# Designing a nanobody against an oyster-family protein: a worked example

The target is a gamma-glutamylaminecyclotransferase-like protein from Ostreidae, the oyster family; the sequence used may be one domain of it. The binder is a nanobody, a single antibody domain that usually grips its target through three loops, CDR1 to CDR3. Nothing here is measured in a laboratory: the structures are predicted, and each effect is called from a structure prediction model's own score for the interface.

Target sequence: MNRIFVYGTLKNSQPNHFRLMDPGTGTTLFVGVGQTVEKYPLVIERSWNMPCLLHVPGTGWLEKGEIYDVDDEKMKFLDYFEDHPEMYTRTLISAEHSKDTRCSNPDSQSSAPKSKETQSNSRSDCWCYFYNDRDSVRDLPHIDVYDSKGEHGLEYDASIDAEFDENKKS

Starting binder sequence: QVQLQESGGGLVQPGGSLRLSCAASGSDIENEQMGWYRQAPGKQREPVAISPFVDMKDYAEPVKGRFTISRDNAQNKVYLQMNSLKPEDTAVYYCWLQETLDRSVSWGQGTQVTVSS

This is the structural model for those sequences.
């Protein structure tokens, strides 16, 4: 299994989540929520309102996202979907897991974890897809969490995926 | 081996409601990934709803606000409540389950939903 960190349209409740979770394209297991250990710029580009994470460590924000384990078949599918390595390059990053990433008990909210400074969140190395064309998005605002229907008003334009869907059918 | 059996399909008028049920045997559903797909005649199977984790849910855009996925761990069942049904919702609906420990995927046999005046 390969561990991945997703920050954009593949997240739960985002436009492409079903592509990540589709059992027909390989195995994907939800691990939990987390954030990057390093800061990275996350921007929304303006052609399709697509989230683009930039490999400029130390700039931007600690990015909130989700952590999954995927098999080699799913990784090949994701590389194809992300047009790796042409549009996105996947790179290993360190992600910090939330303490409550696999909710096991409804009562856990009433017992909100005691002081976190003595309980360490786990960290793991995760593959993460970084957008290659940094110059095209250099001046766009940085965000720390992506939501296609967020307050920014830049709802993801799924028409970018139409050619991918047509080629997949063939 | 997990076995899944759907029920609750049928013929309904546009604007009506149906509740699909999926009974699981061979595994407890509480910690498993589950969802609903559908397949209309001549089309590929497409996602409808998913629950990758307890209290996590997502829905395909055409059904958001109209469909709700839920679980009953005591009866080992998952449900799809379908409201405000449209003719384009006509399809065979399949539940699926993925076991987190051995990663195997199980599919139900499907239940027909027909929305027609």

Residues are numbered sequentially along each chain, not by an antibody scheme. In the starting pose, CDR1 residue Q33 hydrogen-bonds through its side chain to the backbone of the target's T28 and F30 and rests against L29. In CDR2, I50 and P52 meet the target's helix residue M21, I50 also touches F18, and F53 and M56 reach F30. D58, also in CDR2, hydrogen-bonds through its side chain to the backbone of the target's S13 and lies against H17 and F18. In CDR3, Q98 and R103 cover L29, while W96 joins framework residue Y37 at P23. Framework residue P47 adds a contact with F18.

1. The first variant carries F53Y and M56Y in CDR2 and V105W in CDR3. In the starting design, F53 touches the target's F30 and T101, M56 touches N12 and F30, and V105 has no steady contact. The predicted effect is strongly negative, so the starting design remains the best design so far. The model no longer places the binder with confidence, leaving no new contacts to read. One inference is that the added bulk and polar hydroxyl groups fit poorly here, but the three replacements are not separated.

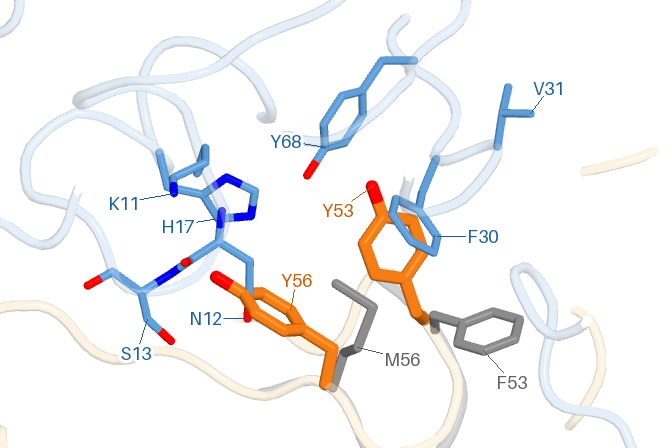
Replacements F53Y and M56Y, with the variant laid onto the earlier design's pose: old side chains gray, new ones orange, and target residues including N12, F30 and Y68 blue. In every panel, a dashed line is a polar contact in that particular model; some don't hold up in repeat predictions, and the text doesn't count them.

2. The next variant combines N31D in CDR1, where N31 has no steady contact, with K57R in CDR2, where K57 only grazes the target's N12 and S13. It ranks about level with the best design so far and is not carried forward. D31 still touches nothing steadily, while R57 makes a hydrogen bond from its backbone to S13. Because K57R keeps the positive charge, a small effect is unsurprising.

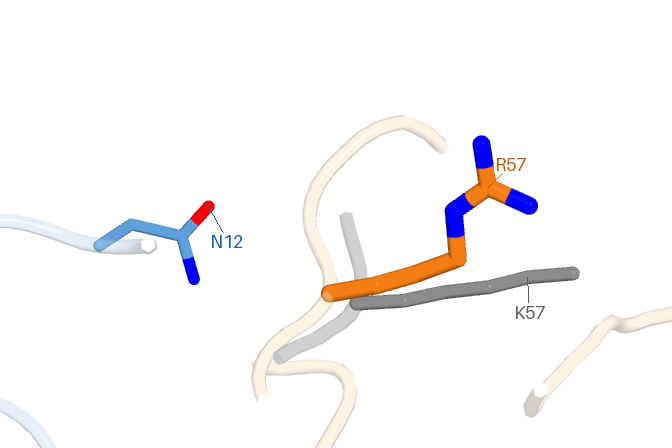
Replacement K57R beside target residue N12.

3. This variant pairs D58A in CDR2 with E99I in CDR3. D58 supplies the side-chain hydrogen bond to the backbone of the target's S13 and touches H17 and F18; E99 merely brushes L29. The pair is predicted to weaken binding greatly, and the best design so far is kept. No reliable pose remains. Alanine cannot make the side-chain hydrogen bond of D58, which probably matters, though E99I may share the blame.

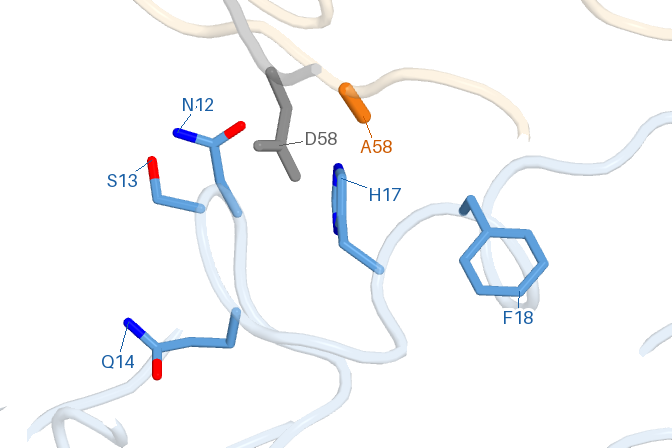
Replacement D58A near target residues N12, S13, Q14, H17 and F18.

4. Here D28T in CDR1 joins R103A in CDR3. D28 has no steady contact, whereas R103 stretches over the target's M1, T27 and L29. The variant ranks better and becomes the best design so far. A103 keeps only L29, T28 still touches nothing steadily, and Y37 loses P23, so the gain comes despite fewer contacts. A small, uncharged side chain may simply suit L29 better than a long, charged one, but D28T could also contribute.

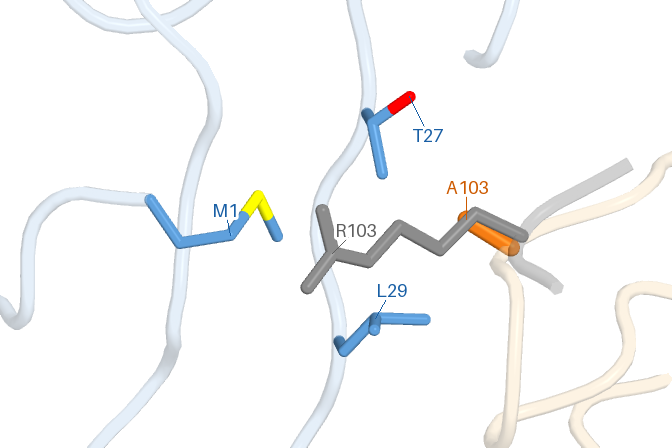
Replacement R103A near target residues M1, T27 and L29.

5. Next come K57I in CDR2 and L101D in CDR3. In the best design so far, K57 hydrogen-bonds through its backbone to the target's S13, and L101 has no steady contact. Binding is predicted to improve, and both replacements are carried forward. I57 keeps the backbone hydrogen bond and D101 remains without steady contact. Elsewhere, I50 gains H17 while D58 loses its hydrogen bond to S13. These mixed changes do not explain the gain or show which replacement produces it.

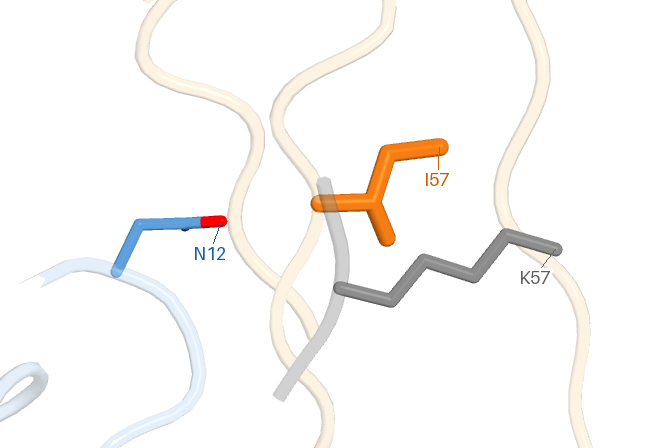
Replacement K57I beside target residue N12.

6. Two CDR3 replacements follow, Q98N and A103V, at positions that both rest against the target's L29. The result is a predicted loss, and the variant is set aside. N98 now only skims T27, T28 and L29, while V103 touches T27 and L29. Y37 regains P23 and T100 reaches L29, but I50 loses H17 and I57 loses its backbone hydrogen bond to S13. The shorter side chain of N98 may cover L29 less well, although A103V is not ruled out.

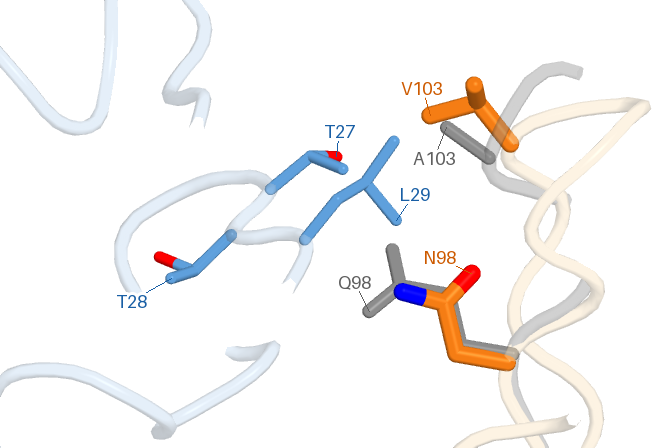
Replacements Q98N and A103V near target residues T27, T28 and L29.

7. This variant makes three CDR2 replacements: I50V, D55K and D58N. I50 touches the target's H17, F18 and M21; D55 grazes C103; D58 lies against S13, H17 and F18. The predicted effect is negative and large, so the best design so far stands. The pose is lost. D55K reverses a charge and D58N removes one, either of which could disturb this surface, but the variant cannot tell them apart.

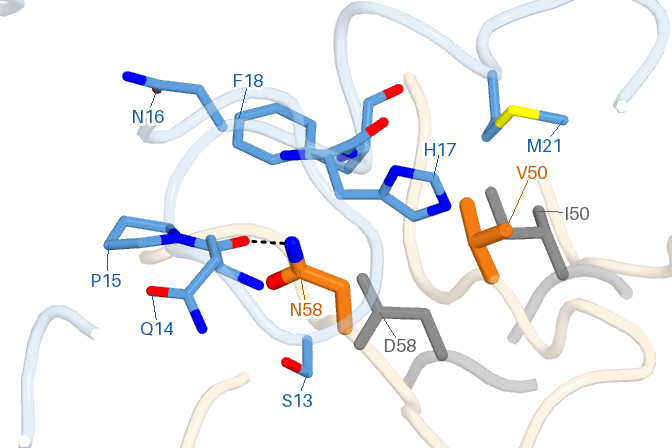
Replacements D58N and I50V near target residues including S13, H17, F18 and M21.

8. I50V returns, now with V54I, also in CDR2. I50 has the same three target neighbors, H17, F18 and M21, and V54 has no steady contact. The score hardly moves, and the best design so far is unchanged. V50 keeps F18 and M21 but gives up H17; I54 still has no steady contact. Both replacements swap one nonpolar side chain for another, which probably explains the tolerance. It also makes I50V an unlikely sole cause of the previous loss.

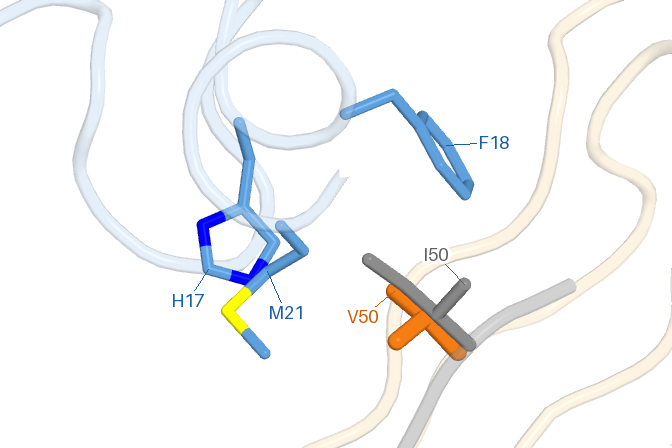
Replacement I50V near target residues H17, F18 and M21.

9. Now N31D in CDR1, F53T in CDR2 and D102T in CDR3 are combined. Of the old residues, only F53 has a steady contact, with the target's F30. The variant is predicted to bind about as well as the best design so far, which it does not replace. T53 still touches F30, D58 recovers its hydrogen bond to the backbone of S13, and A103 loses L29. The large aromatic ring at 53 therefore seems dispensable, at least in this combination.

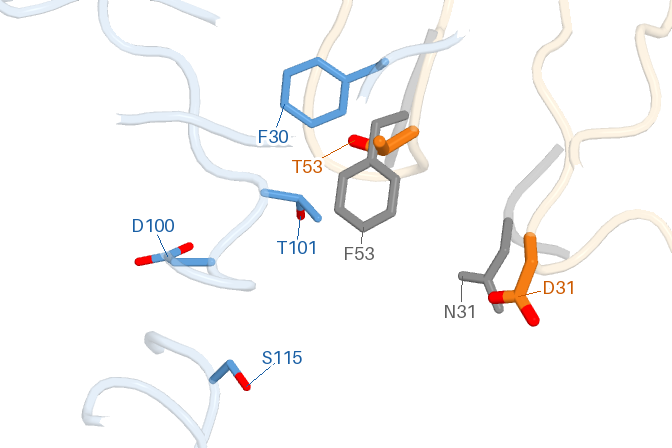
Replacements F53T and N31D near target residues F30, D100, T101 and S115.

10. This variant brings together E30H in CDR1 with P52S and I57T in CDR2. E30 has no steady contact, P52 rests against the target's M21, and I57 gives its backbone hydrogen bond to S13. A large predicted loss follows, and none of the three is kept. With no dependable pose, the contacts cannot explain it. Both CDR2 replacements put a polar side chain where a nonpolar one stood, a plausible but unisolated cause.

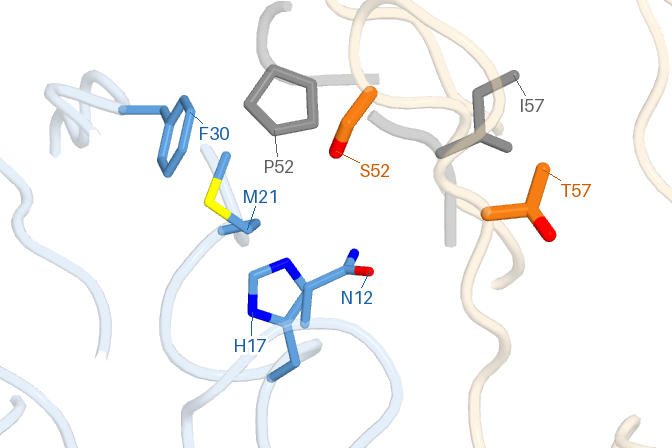
Replacements P52S and I57T near target residues N12, H17, M21 and F30.

11. I29V and E32N both fall in CDR1, at positions without steady target contact. The variant ranks level with the best design so far and is not adopted. V29 and N32 also remain clear of the target. F53 picks up R102, and I57 loses its backbone hydrogen bond to S13. Replacements away from the interface might be expected to matter little.

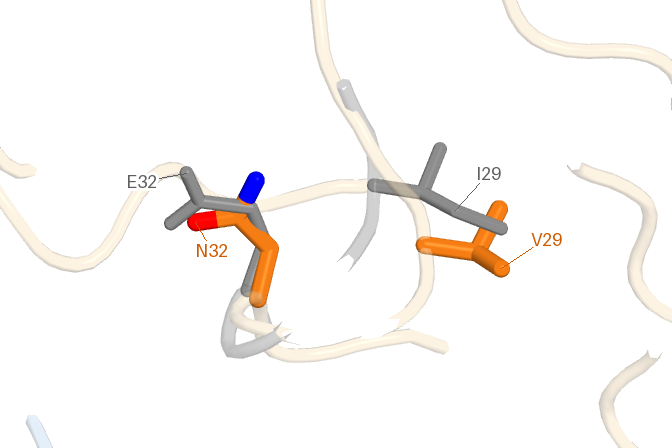
Replacements I29V and E32N, with no target residue close enough to be drawn.

12. Q33Y in CDR1 is paired with D58N in CDR2. Q33 hydrogen-bonds through its side chain to the backbone of the target's T28 and F30 and covers L29; D58 touches S13, H17 and F18. The pair is predicted to impair binding severely, leaving the best design so far in place. No trustworthy pose emerges. Tyrosine is bulkier and lacks glutamine's amide group, so it may not reproduce the Q33 contacts, but D58N clouds the verdict.

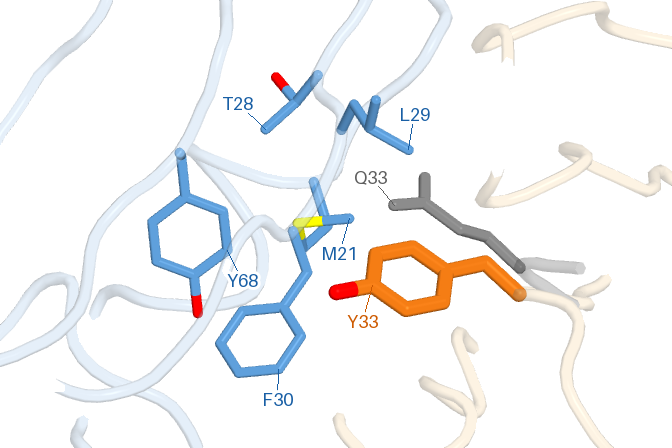
Replacement Q33Y near target residues M21, T28, L29, F30 and Y68.

13. In this variant, M56S in CDR2 accompanies E99R in CDR3. M56 touches the target's N12 and F30, and E99 brushes L29. Predicted binding falls sharply, and the best design so far is retained. The model finds no secure placement. Serine is smaller and more polar than methionine, so it probably covers F30 poorly; the charge reversal at 99 is an equally open explanation.

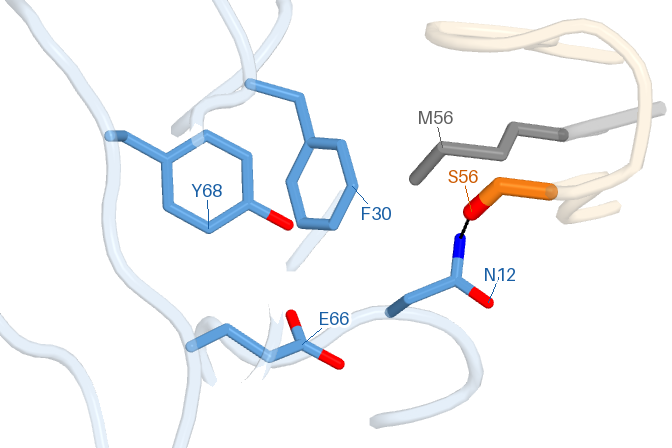
Replacement M56S near target residues N12, F30, E66 and Y68.

14. Next, P52L and F53T in CDR2 are joined by V105L in CDR3. P52 rests against the target's M21, F53 against F30, and V105 only grazes P23. The variant is predicted to strengthen binding and becomes the best design so far. L52 now reaches N12, M21, F30 and Y68, T53 keeps F30, and L105 still just grazes P23. Y37 gains P23, M56 gains V33, and D58 regains its hydrogen bond to S13, while I50 loses H17. The larger nonpolar surface of L52 is the likeliest reason, though the replacements are not tested singly.

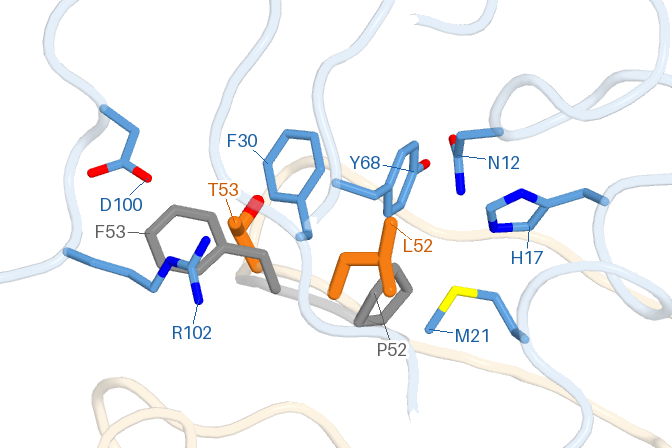
Replacements P52L and F53T near target residues including N12, M21, F30 and Y68.

15. N31D appears again, with L52E in CDR2 and Q98Y in CDR3. N31 has no steady contact, L52 touches the target's N12, M21, F30 and Y68, and Q98 covers L29. The variant ranks far worse and is dropped. Its pose is not credible enough to read. A charged glutamate probably sits badly among M21, F30 and Y68, but Q98Y may also do harm. N31D is a weaker suspect, having appeared in variants that hold level.

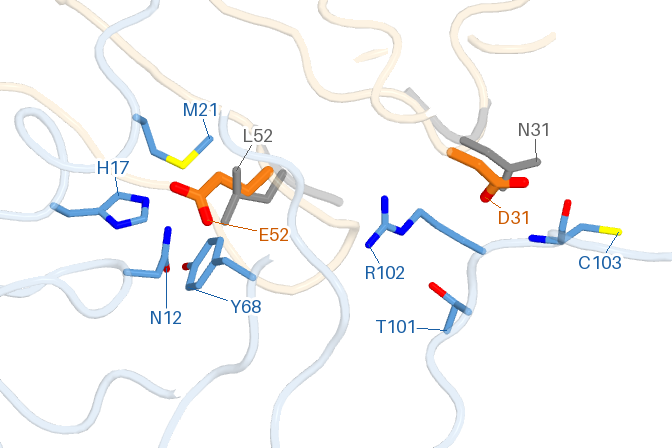
Replacements L52E and N31D, with the variant laid onto the earlier design's pose, near target residues including M21, Y68 and R102.

16. The last variant joins N31D to A103G in CDR3. N31 is still without steady contact, and A103 rests against the target's L29. There is no clear predicted gain or loss, so the best design so far stays as it is. D31 touches nothing steadily, and G103 only skims T27 and L29. Alanine's methyl group is small, so losing it may cost little.

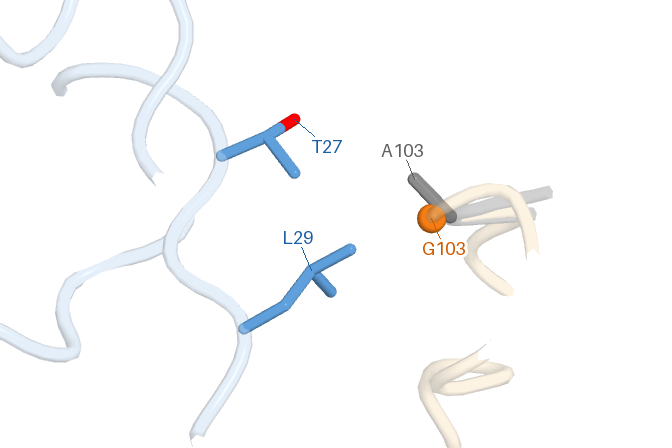
Replacement A103G near target residues T27 and L29.

The best design overall is therefore the one from variant 14, which carries D28T, P52L, F53T, K57I, L101D, R103A and V105L. It is predicted to bind far better than the starting design, with a confident modelled interface.

Final binder sequence: QVQLQESGGGLVQPGGSLRLSCAASGSTIENEQMGWYRQAPGKQREPVAISLTVDMIDYAEPVKGRFTISRDNAQNKVYLQMNSLKPEDTAVYYCWLQETDDASLSWGQGTQVTVSS

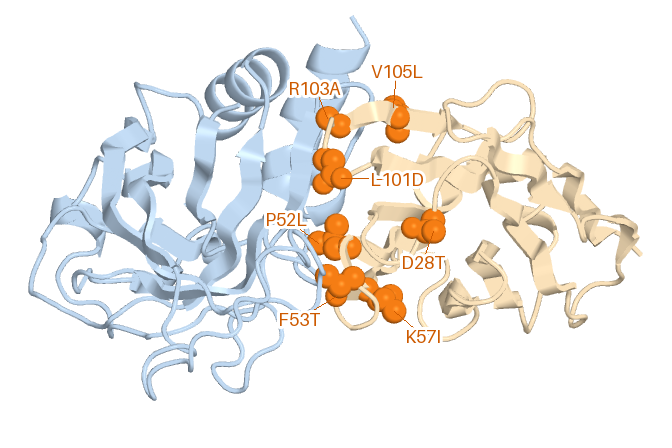
The whole final complex, with the target pale blue, the binder pale orange, and the side chains that differ from the start shown as orange spheres.

What does this target want from a binder? Around its M21, F30 and Y68, the predictions favor nonpolar side chains: leucine at 52, isoleucine or valine at 50, and methionine at 56. Serine or glutamate at 52, and serine or tyrosine at 56, appear only in variants with large predicted losses, always alongside other replacements. Position 53 is more forgiving, since threonine serves as well as phenylalanine in one combination.

Beside this nonpolar patch, the target offers backbone groups for hydrogen bonding. The predictions favor keeping glutamine at 33, facing T28 and F30, and aspartate at 58, facing S13. Every variant that changes either one fares far worse, though never with that replacement alone. At 57, the backbone hydrogen bond to S13 can form with lysine, arginine or isoleucine, and isoleucine is in the best design.

Over L29, the predictions favor glutamine at 98 and a small, uncharged residue at 103, where alanine and glycine rank alike. Above all, they advise against placing charge in the nonpolar patch or giving up the polar partners at 33 and 58. Single replacements would be needed to settle the cases where changes came together.